# Shaping a minibinder against a Knr4/Smi1-like protein

The target is a Knr4/Smi1-like domain-containing protein from Actinomycetes, and the sequence used here may cover just one domain of it.

Target sequence: MDSTSSEAIRGIRTVFEAVIAGGLRRESVVGATDAEIDTALAAQGVSGAPSAVREVLRLVGKFSGLWLTGSGFGVRAMTSAMKANALATLDTLPSHGIGDPASALVLVEHQAYEYHLIDGADLGQSDPPVWLVTEGETAIADAAWPSTTQWFRWAAPDISRFRERLEVLREVGKPHLPAWAEDIRL

Starting minibinder, 66 residues long: GFTYEQALEMFKKEYEEAKEESRETGRSFRLVLLDYAREFRFFLKEEFGPLYKAYFAKMLEWLREQ

The predicted pose of the binder on its target:
């Protein structure tokens, strides 16, 4: 393990532990095994993952809980179909700066119009940039997160905001807590 | 109970909080708002069940006017 891989892994773990300390229950997420991760990579035609990406999937990649709620994320979502959809979306843009789209690793699909992916040209980096690709009226492809660690921090559930939403529900007299309330310390 | 009008007021408040967070942190407002809206859509689905799509569509119409 070289020092850049170790730094990337530590960065991911630091983000994760900060979210746990902030109120996410550790048992609300389940990490994927290396075998499950390798299966997801193979489904996308990728032979190896950046160290940061593998660590994300080891921490939250089997059941992501509140991480990226409502999106397709994790080893079960990282299918060949997800990648095909991301590449088809990229093809609708007149131009983009992605160096090797064919070899891209696609991490997230939201509603079939938004994708988070790593440029295939960057897969040798331990903590590569993550691209935002969208379609529609304001379609873009942009390296919106300079590193996977910054992307993972951005993707984290905002525990304070979930608590604020619970306060509103209490104030309006909702009789039952939502299921996701069990995933956070109140 | 919890109504669309109450949820819209929450959404508008979260929109203003996203602007403030962007200003305070220097992060792109678009990215902060994207994150807030994604979580809010999930919240609407949990609270309104099948009606959430129509309600979120109306909130997106409000957002486009901003």
């Amino acid at each position: 393990m070289d020092s850049t891989s170790s730094e990337a892994i530590r960065g991911i773990r630091t983000v994760f532990e900060a979210v746990i300390a902030g109120g996410l229950r550790r048992e609300s997420v389940v990490g994927a095994t290396d075998a499950e991760i390798d299966t997801a990579l193979a489904a996308q035609g990728v032979s190896g993952a950046p160290s940061a990406v593998r660590e994300v999937l080891r921490l939250v990649g089997k059941f992501s809980g509140l991480w990226l709620t409502g999106s397709g994320f994790g080893v079960r979502a990282m299918t060949s179909a997800m990648k095909a959809n991301a590449l088809a979306t990229l093809d609708t843009l007149p131009s983009h700066g992605i160096g090797d789209p064919a070899s891209a690793l696609v991490l997230v699909e939201h509603q079939a119009y938004e994708y988070h992916l790593i440029d295939g040209a960057d897969l040798g980096q331990s903590d590569p940039p993550v691209w935002l690709v969208t379609e529609g009226e304001t379609a873009i492809a942009d390296a919106a997160w300079p590193s996977t660690t910054q992307w993972f921090r951005w993707a984290a559930p905002d525990i304070s905001r979930f608590r604020e939403r619970l306060e509103v529900l209490r104030e309006v007299g909702k009789p039952h807590l939502p299921a996701w309330a069990e995933d956070i310390r109140l | 109970g919890f109504t669309y009008e109450q949820a819209l007021e929450m959404f508008k408040k979260e929109y203003e909080e996203a602007k403030e967070e962007s200003r305070e942190t220097g992060r792109s407002f678009r990215l902060v708002l994207l994150d807030y809206a994604r979580e809010f859509r999930f919240f609407l689905k949990e609270e309104f069940g099948p009606l959430y799509k129509a309600y979120f569509a109306k909130m997106l119409e409000w957002l486009r006017e901003q």

The target's site combines hydrophobic side chains, including Trp154, Phe162, Leu169, Val172 and Trp180, with charged ones such as Glu114, Asp158, Arg161 and Arg165. The binder meets it with two helices, the second supplying most of the contacts.

All structures and effects on binding described here are computed predictions, not laboratory measurements. Each candidate makes one replacement in the working design, meaning the best binder so far, and is compared with it.

## The second helix and the loop before it

When lysine replaces the binder's leucine 34, predicted binding stays about the same. Leu34 rests against target Glu114, Leu132 and Trp154. Lysine still reaches Leu132 and forms a salt bridge with Glu114, but gives up Trp154. The new charge pairing may roughly repay the lost hydrophobic contact. The working design keeps leucine.

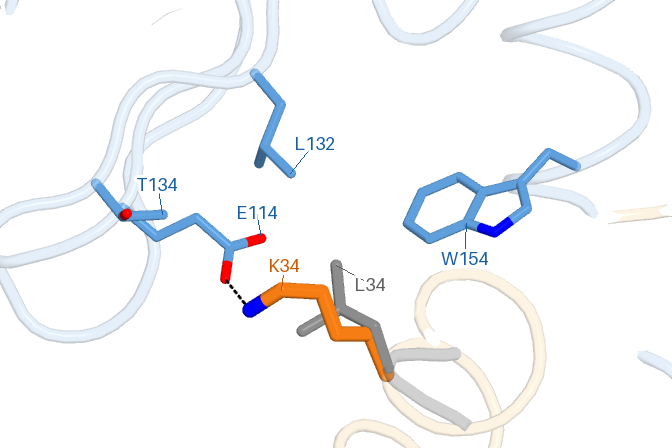
Leucine 34 to lysine, with the old side chain in gray, the new one in orange, and target Glu114, Leu132, Thr134 and Trp154 in blue. Here and below, any dashes link polar atoms that lie close in one sampled model; the discussion ignores those that don't recur across predictions.

For the arginine 41 to phenylalanine candidate, modelled binding strength is lower than for the working design. Arg41 lies against target Gln111 and hydrogen bonds to it, whereas the phenylalanine variant cannot be placed with confidence. A ring with no hydrogen bond donor is plausibly a poor partner for that amide. Arg41 stays.

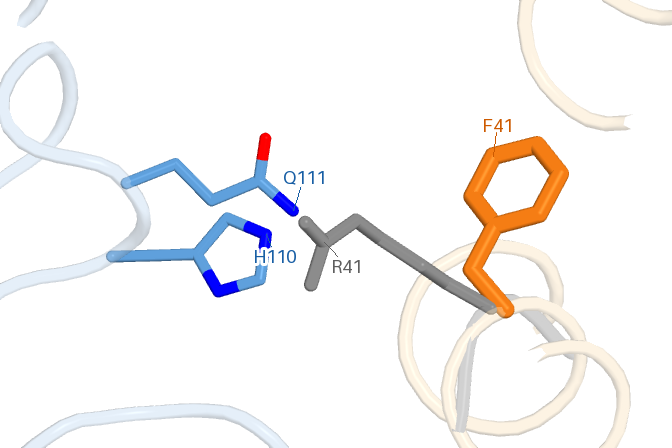
Arginine 41 to phenylalanine, shown with target His110 and Gln111.

Given arginine 27 to glutamate, the model expects improved binding. This binder loop position only grazes the target, at Arg153 before the replacement and Trp154 after it. Removing a positive charge near Arg153 may ease repulsion, though such faint contacts do not establish a cause. Glu27 enters the working design.

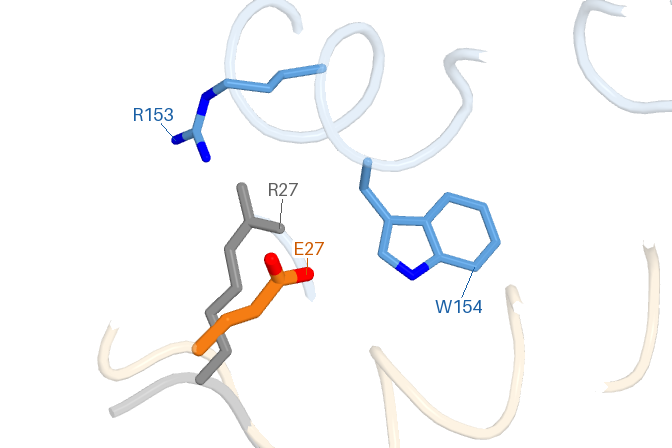
Arginine 27 to glutamate, near target Arg153 and Trp154.

Leucine 34 to lysine, tried again with Glu27 in place, reads as making little difference to predicted binding. Lysine again trades contact with target Trp154 for a salt bridge to Glu114, while lying against Glu114 and Leu132. Binder Arg38 also gains a hydrogen bond to the backbone of target Thr69. The new polar contacts bring no clear net benefit, and Leu34 remains.

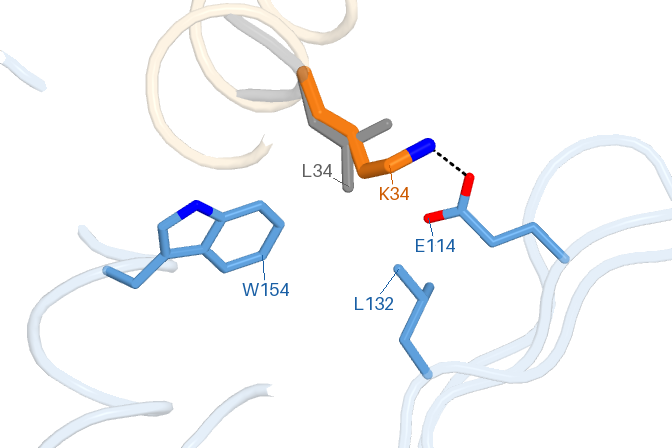
Leucine 34 to lysine, with target Glu114, Leu132 and Trp154.

## Across both helices

Per the model, glutamine 6 to serine probably impairs recognition of the target. Gln6, in the binder's first helix, leans on target Val172, which the shorter serine scarcely reaches. Binder Arg38 gains a hydrogen bond to the backbone of target Thr69, apparently without making up the difference. Even a polar side chain can be useful for the surface it covers, and Gln6 is retained.

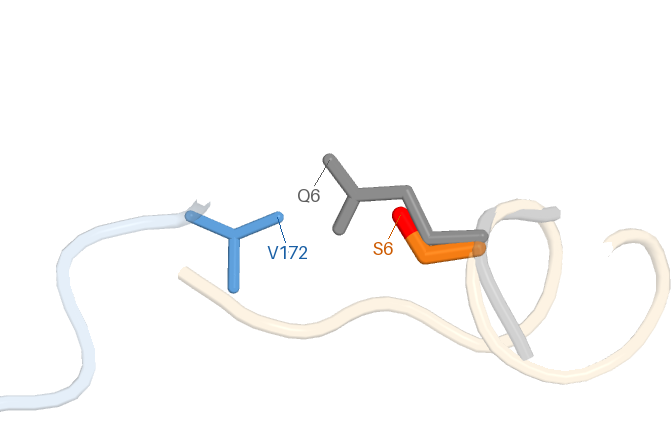
Glutamine 6 to serine, beside target Val172.

When glutamate 46 becomes serine, the hold on the target is expected to strengthen. Glu46, in the second helix, rests against target Trp180, while serine forms a hydrogen bond with it. Binder Phe42 also regains a contact with target Leu66 seen in the starting design. A small, neutral hydroxyl may suit the indole better than a carboxylate, which is costly to withdraw from water. Ser46 joins Glu27 in the working design.

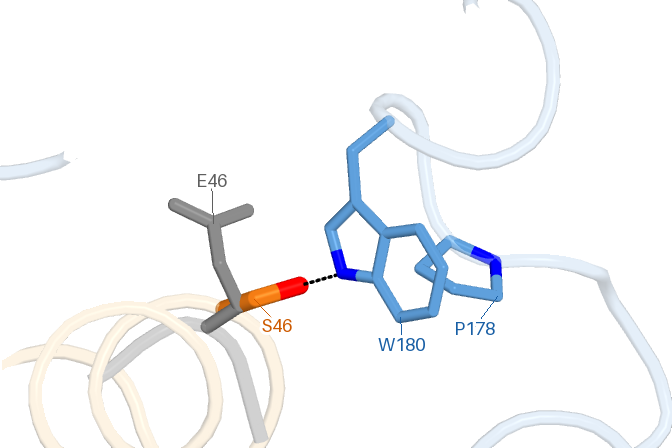
Glutamate 46 to serine, with target Pro178 and Trp180.

Computed binding for the leucine 34 to phenylalanine candidate is far weaker than for the working design. Leucine's contacts with target Leu132 and Trp154 disappear, and the ring only brushes Glu114. Both side chains are hydrophobic, so the likely problem is shape: a broad, rigid ring may not settle where branched leucine does. Leucine is kept.

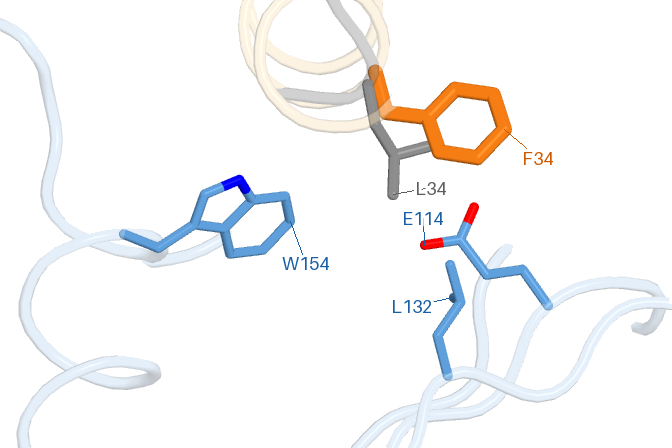
Leucine 34 to phenylalanine, with target Glu114, Leu132 and Trp154.

With glutamate 17 changed to isoleucine, the model expects diminished binding. Glu17, in the first helix, sits near target Glu164, so removing its negative charge could look helpful. Isoleucine, however, finds no lasting contact with the target. Target Arg161 is also nearby, and attraction to it may outweigh the repulsion from Glu164. Glu17 stays.

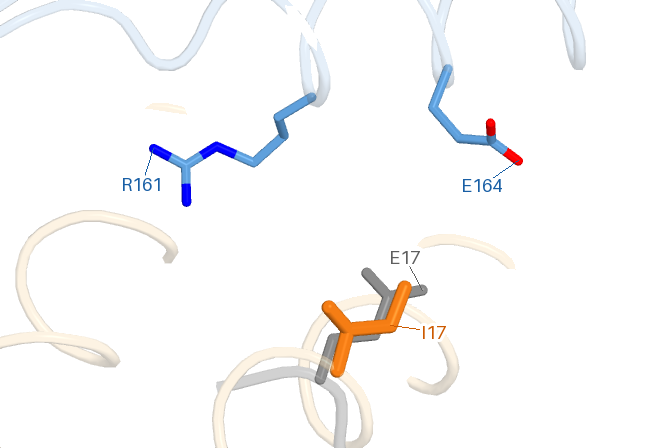
Glutamate 17 to isoleucine, shown with target Arg161 and Glu164.

Leucine 34 to tyrosine amounts to a loss for predicted binding. Tyrosine preserves the contacts with target Glu114, Leu132 and Trp154 and adds hydrogen bonds to Glu114 and His116. Elsewhere, binder Arg38 gains contact with target His110, but binder Arg30 leaves target Ile140 and binder Arg41 loses its hydrogen bond to target Gln111. Taken with phenylalanine, this suggests that a ring is hard to accommodate here, and that good local contacts can come at a cost farther along the helix. Leu34 remains.

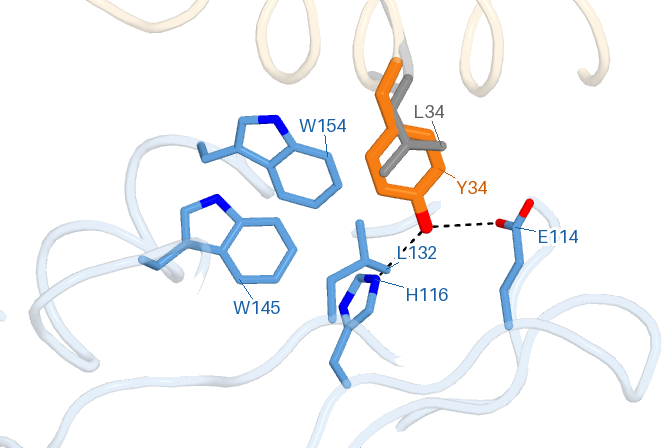
Leucine 34 to tyrosine, among target Glu114, His116, Leu132, Trp145 and Trp154.

According to the model, serine 46 to tyrosine probably impairs recognition severely. Tyrosine lies against target Ala179 and Trp180 but lacks serine's hydrogen bond to Trp180. Since both glutamate and tyrosine fare worse than serine, the position seems to prefer a small side chain with its hydroxyl close to the backbone. Ser46 is retained.

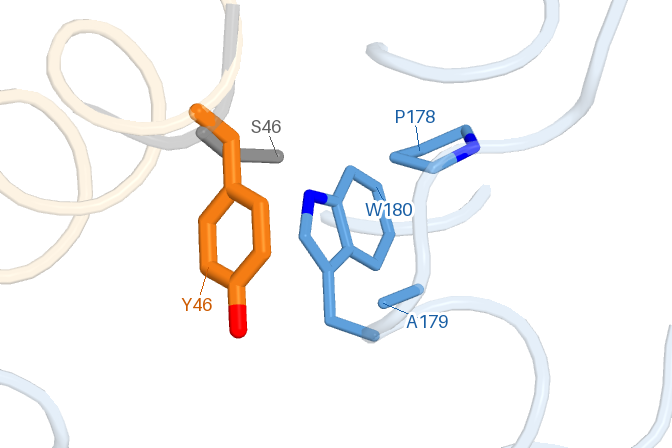
Serine 46 to tyrosine, with target Pro178, Ala179 and Trp180.

Once aspartate 35 is replaced by serine, modelled binding strengthens. Either residue sits against target Trp154 from the second helix, and with serine present, binder Arg38 recovers its contact with target His110. As at position 46, the benefit may come from taking a carboxylate away from a tryptophan, although the contact at position 35 itself shows no clear difference. Ser35 is carried forward with Glu27 and Ser46.

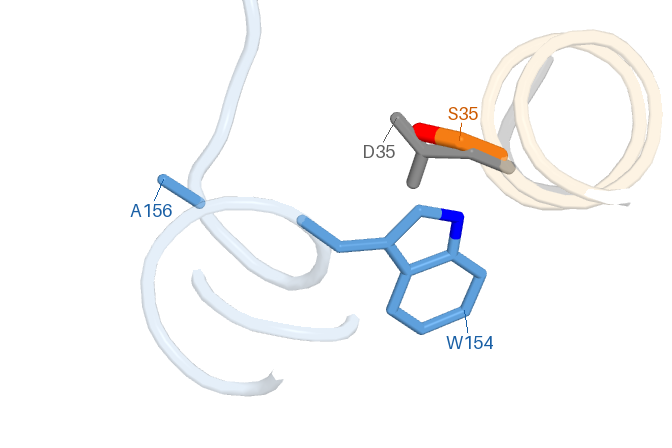
Aspartate 35 to serine, near target Trp154 and Ala156.

For phenylalanine 42 to leucine, predicted binding strength falls far below that of the working design. Phe42 reaches from the second helix into a cluster of target Leu66, Thr69, Phe162 and Trp180. Leucine loses Leu66 while keeping the others, and binder Gln6 comes away from target Val172. This spot appears to need the full ring, both to fill the space and to meet its aromatic neighbors. Phe42 stays.

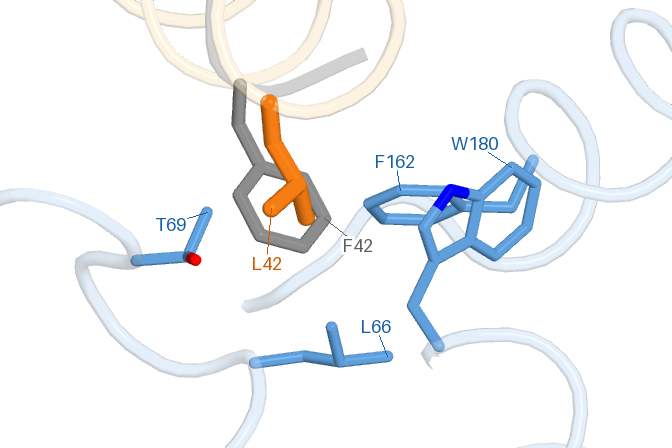
Phenylalanine 42 to leucine, among target Leu66, Thr69, Phe162 and Trp180.

## Facing the target helix from Arg161 to Val172

Given glutamine 6 to histidine, the model expects essentially unaltered binding. Histidine lies against target Val172 just as glutamine does. Set beside the serine result, this suggests that reaching the valine matters more than the particular polar group. The working design keeps Gln6.

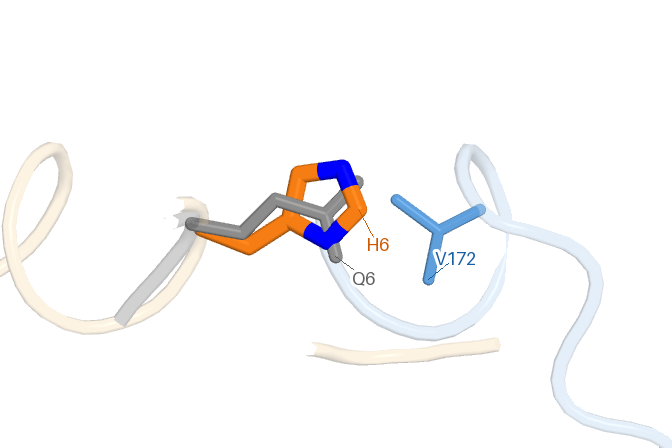
Glutamine 6 to histidine, beside target Val172.

Glutamate 14 to proline comes out as a large loss for computed binding. Glu14 rests against target Arg161 and forms a salt bridge with Arg165, while the proline variant yields no reliable placement. Proline removes the negative charge and also lacks the backbone NH that a helix uses for hydrogen bonding. Either could contribute, and this candidate cannot separate them. Glu14 is kept.

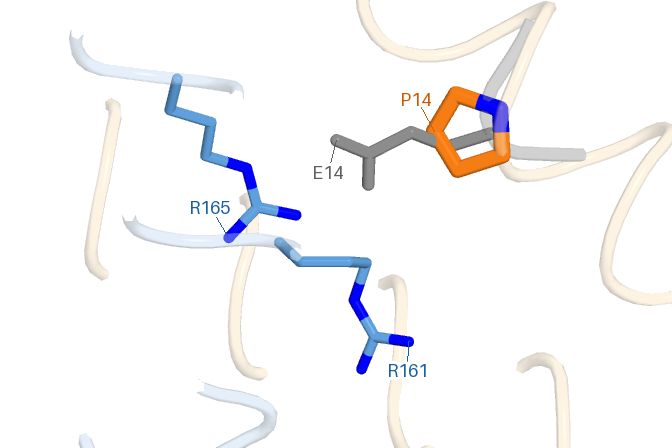
Glutamate 14 to proline, shown with target Arg161 and Arg165.

## The early turns of the second helix and the amino terminus

Per the model, leucine 31 to valine probably weakens recognition. Leu31 touches target Ala144 and Trp145 and makes a backbone hydrogen bond to Trp154. Valine keeps that bond and the Trp145 contact, but lies against Trp154 in place of Ala144, and binder Arg30 gains a hydrogen bond to the backbone of target Thr138. Valine's shorter reach or lower helix propensity may outweigh these additions. Leu31 remains.

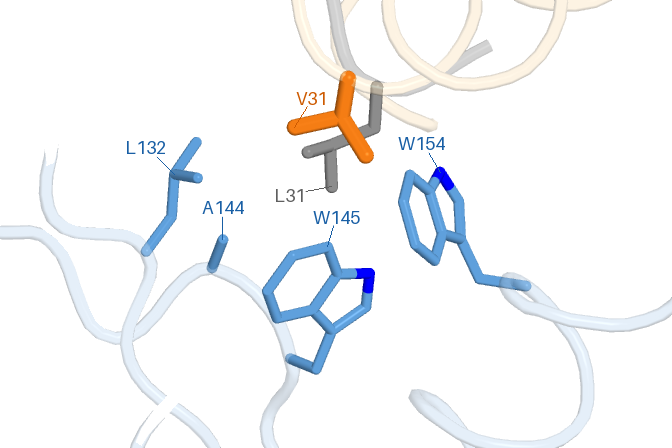
Leucine 31 to valine, with target Leu132, Ala144, Trp145 and Trp154.

When phenylalanine 2 becomes glutamate, binding is expected to weaken sharply. From the binder's amino-terminal loop, Phe2 covers target Leu169, Val172 and Lys174. Glutamate makes no persistent contact, even though it could in principle pair with the lysine. The patch seems to call for hydrophobic cover more than a complementary charge, and Phe2 stays.

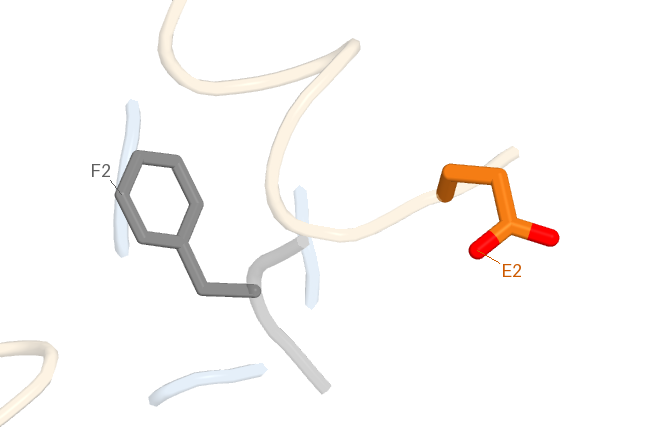
Phenylalanine 2 to glutamate, with the old binder laid onto the new pose and no target residue close enough to be drawn.

Predicted binding for the tyrosine 36 to aspartate candidate seems about level with the working design. Tyr36, in the second helix, lies against target Arg161 and hydrogen bonds to it. Aspartate forms a salt bridge with that arginine but also sits near the negative charge of target Asp158, so gains and costs may cancel. Tyr36 is retained.

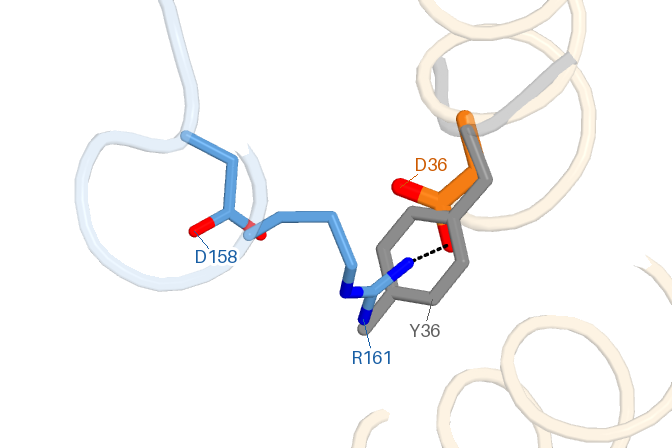
Tyrosine 36 to aspartate, near target Asp158 and Arg161.

## The interface as a whole

The best design combines arginine 27 to glutamate, aspartate 35 to serine and glutamate 46 to serine. Its predicted binding is far better than that of the starting design, and its interface is modelled with confidence.

Final sequence: GFTYEQALEMFKKEYEEAKEESRETGESFRLVLLSYAREFRFFLKSEFGPLYKAYFAKMLEWLREQ

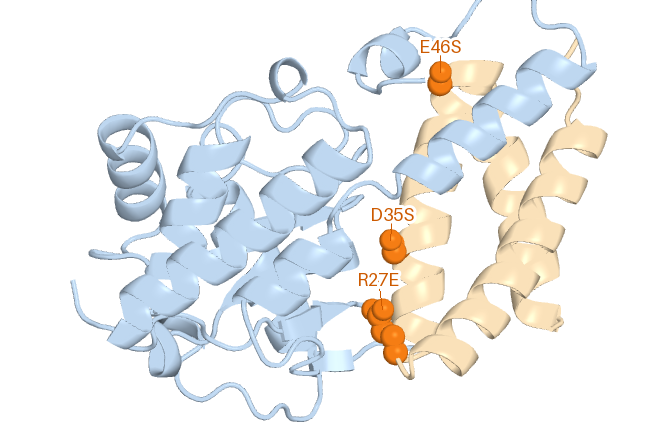
The final complex, with the target in pale blue, the binder in pale orange and the side chains that differ from the start as orange spheres.

The predictions favor hydrophobic anchors matched in shape to their sites. Binder Phe2 covers the target patch around Leu169 and Val172, and binder Phe42 fills the space by target Leu66, Phe162 and Trp180. Leucine is preferred to valine at position 31. Position 34 accepts leucine or flexible lysine, but neither of the aromatic residues tried.

Beside target Trp154 and Trp180, the predictions favor small, neutral serines over acids at binder positions 35 and 46. Acids appear better placed opposite the target's positive charges: in the final model, binder Glu14 pairs with target Arg165 and binder Glu17 with target Arg161. Glutamate is also preferred to arginine at loop position 27. Position 6 seems to need enough length to reach target Val172, position 41 a hydrogen bonding partner for target Gln111, and position 36 does about equally well with tyrosine or aspartate facing target Arg161. Binder Arg38, Glu39, Phe43 and Glu47 also line the interface, though no candidate tests them.

Above all, the predictions argue against an acid at position 2, proline at 14, phenylalanine at 34, shrinking the ring at 42 to leucine, and a bulky side chain such as tyrosine at 46.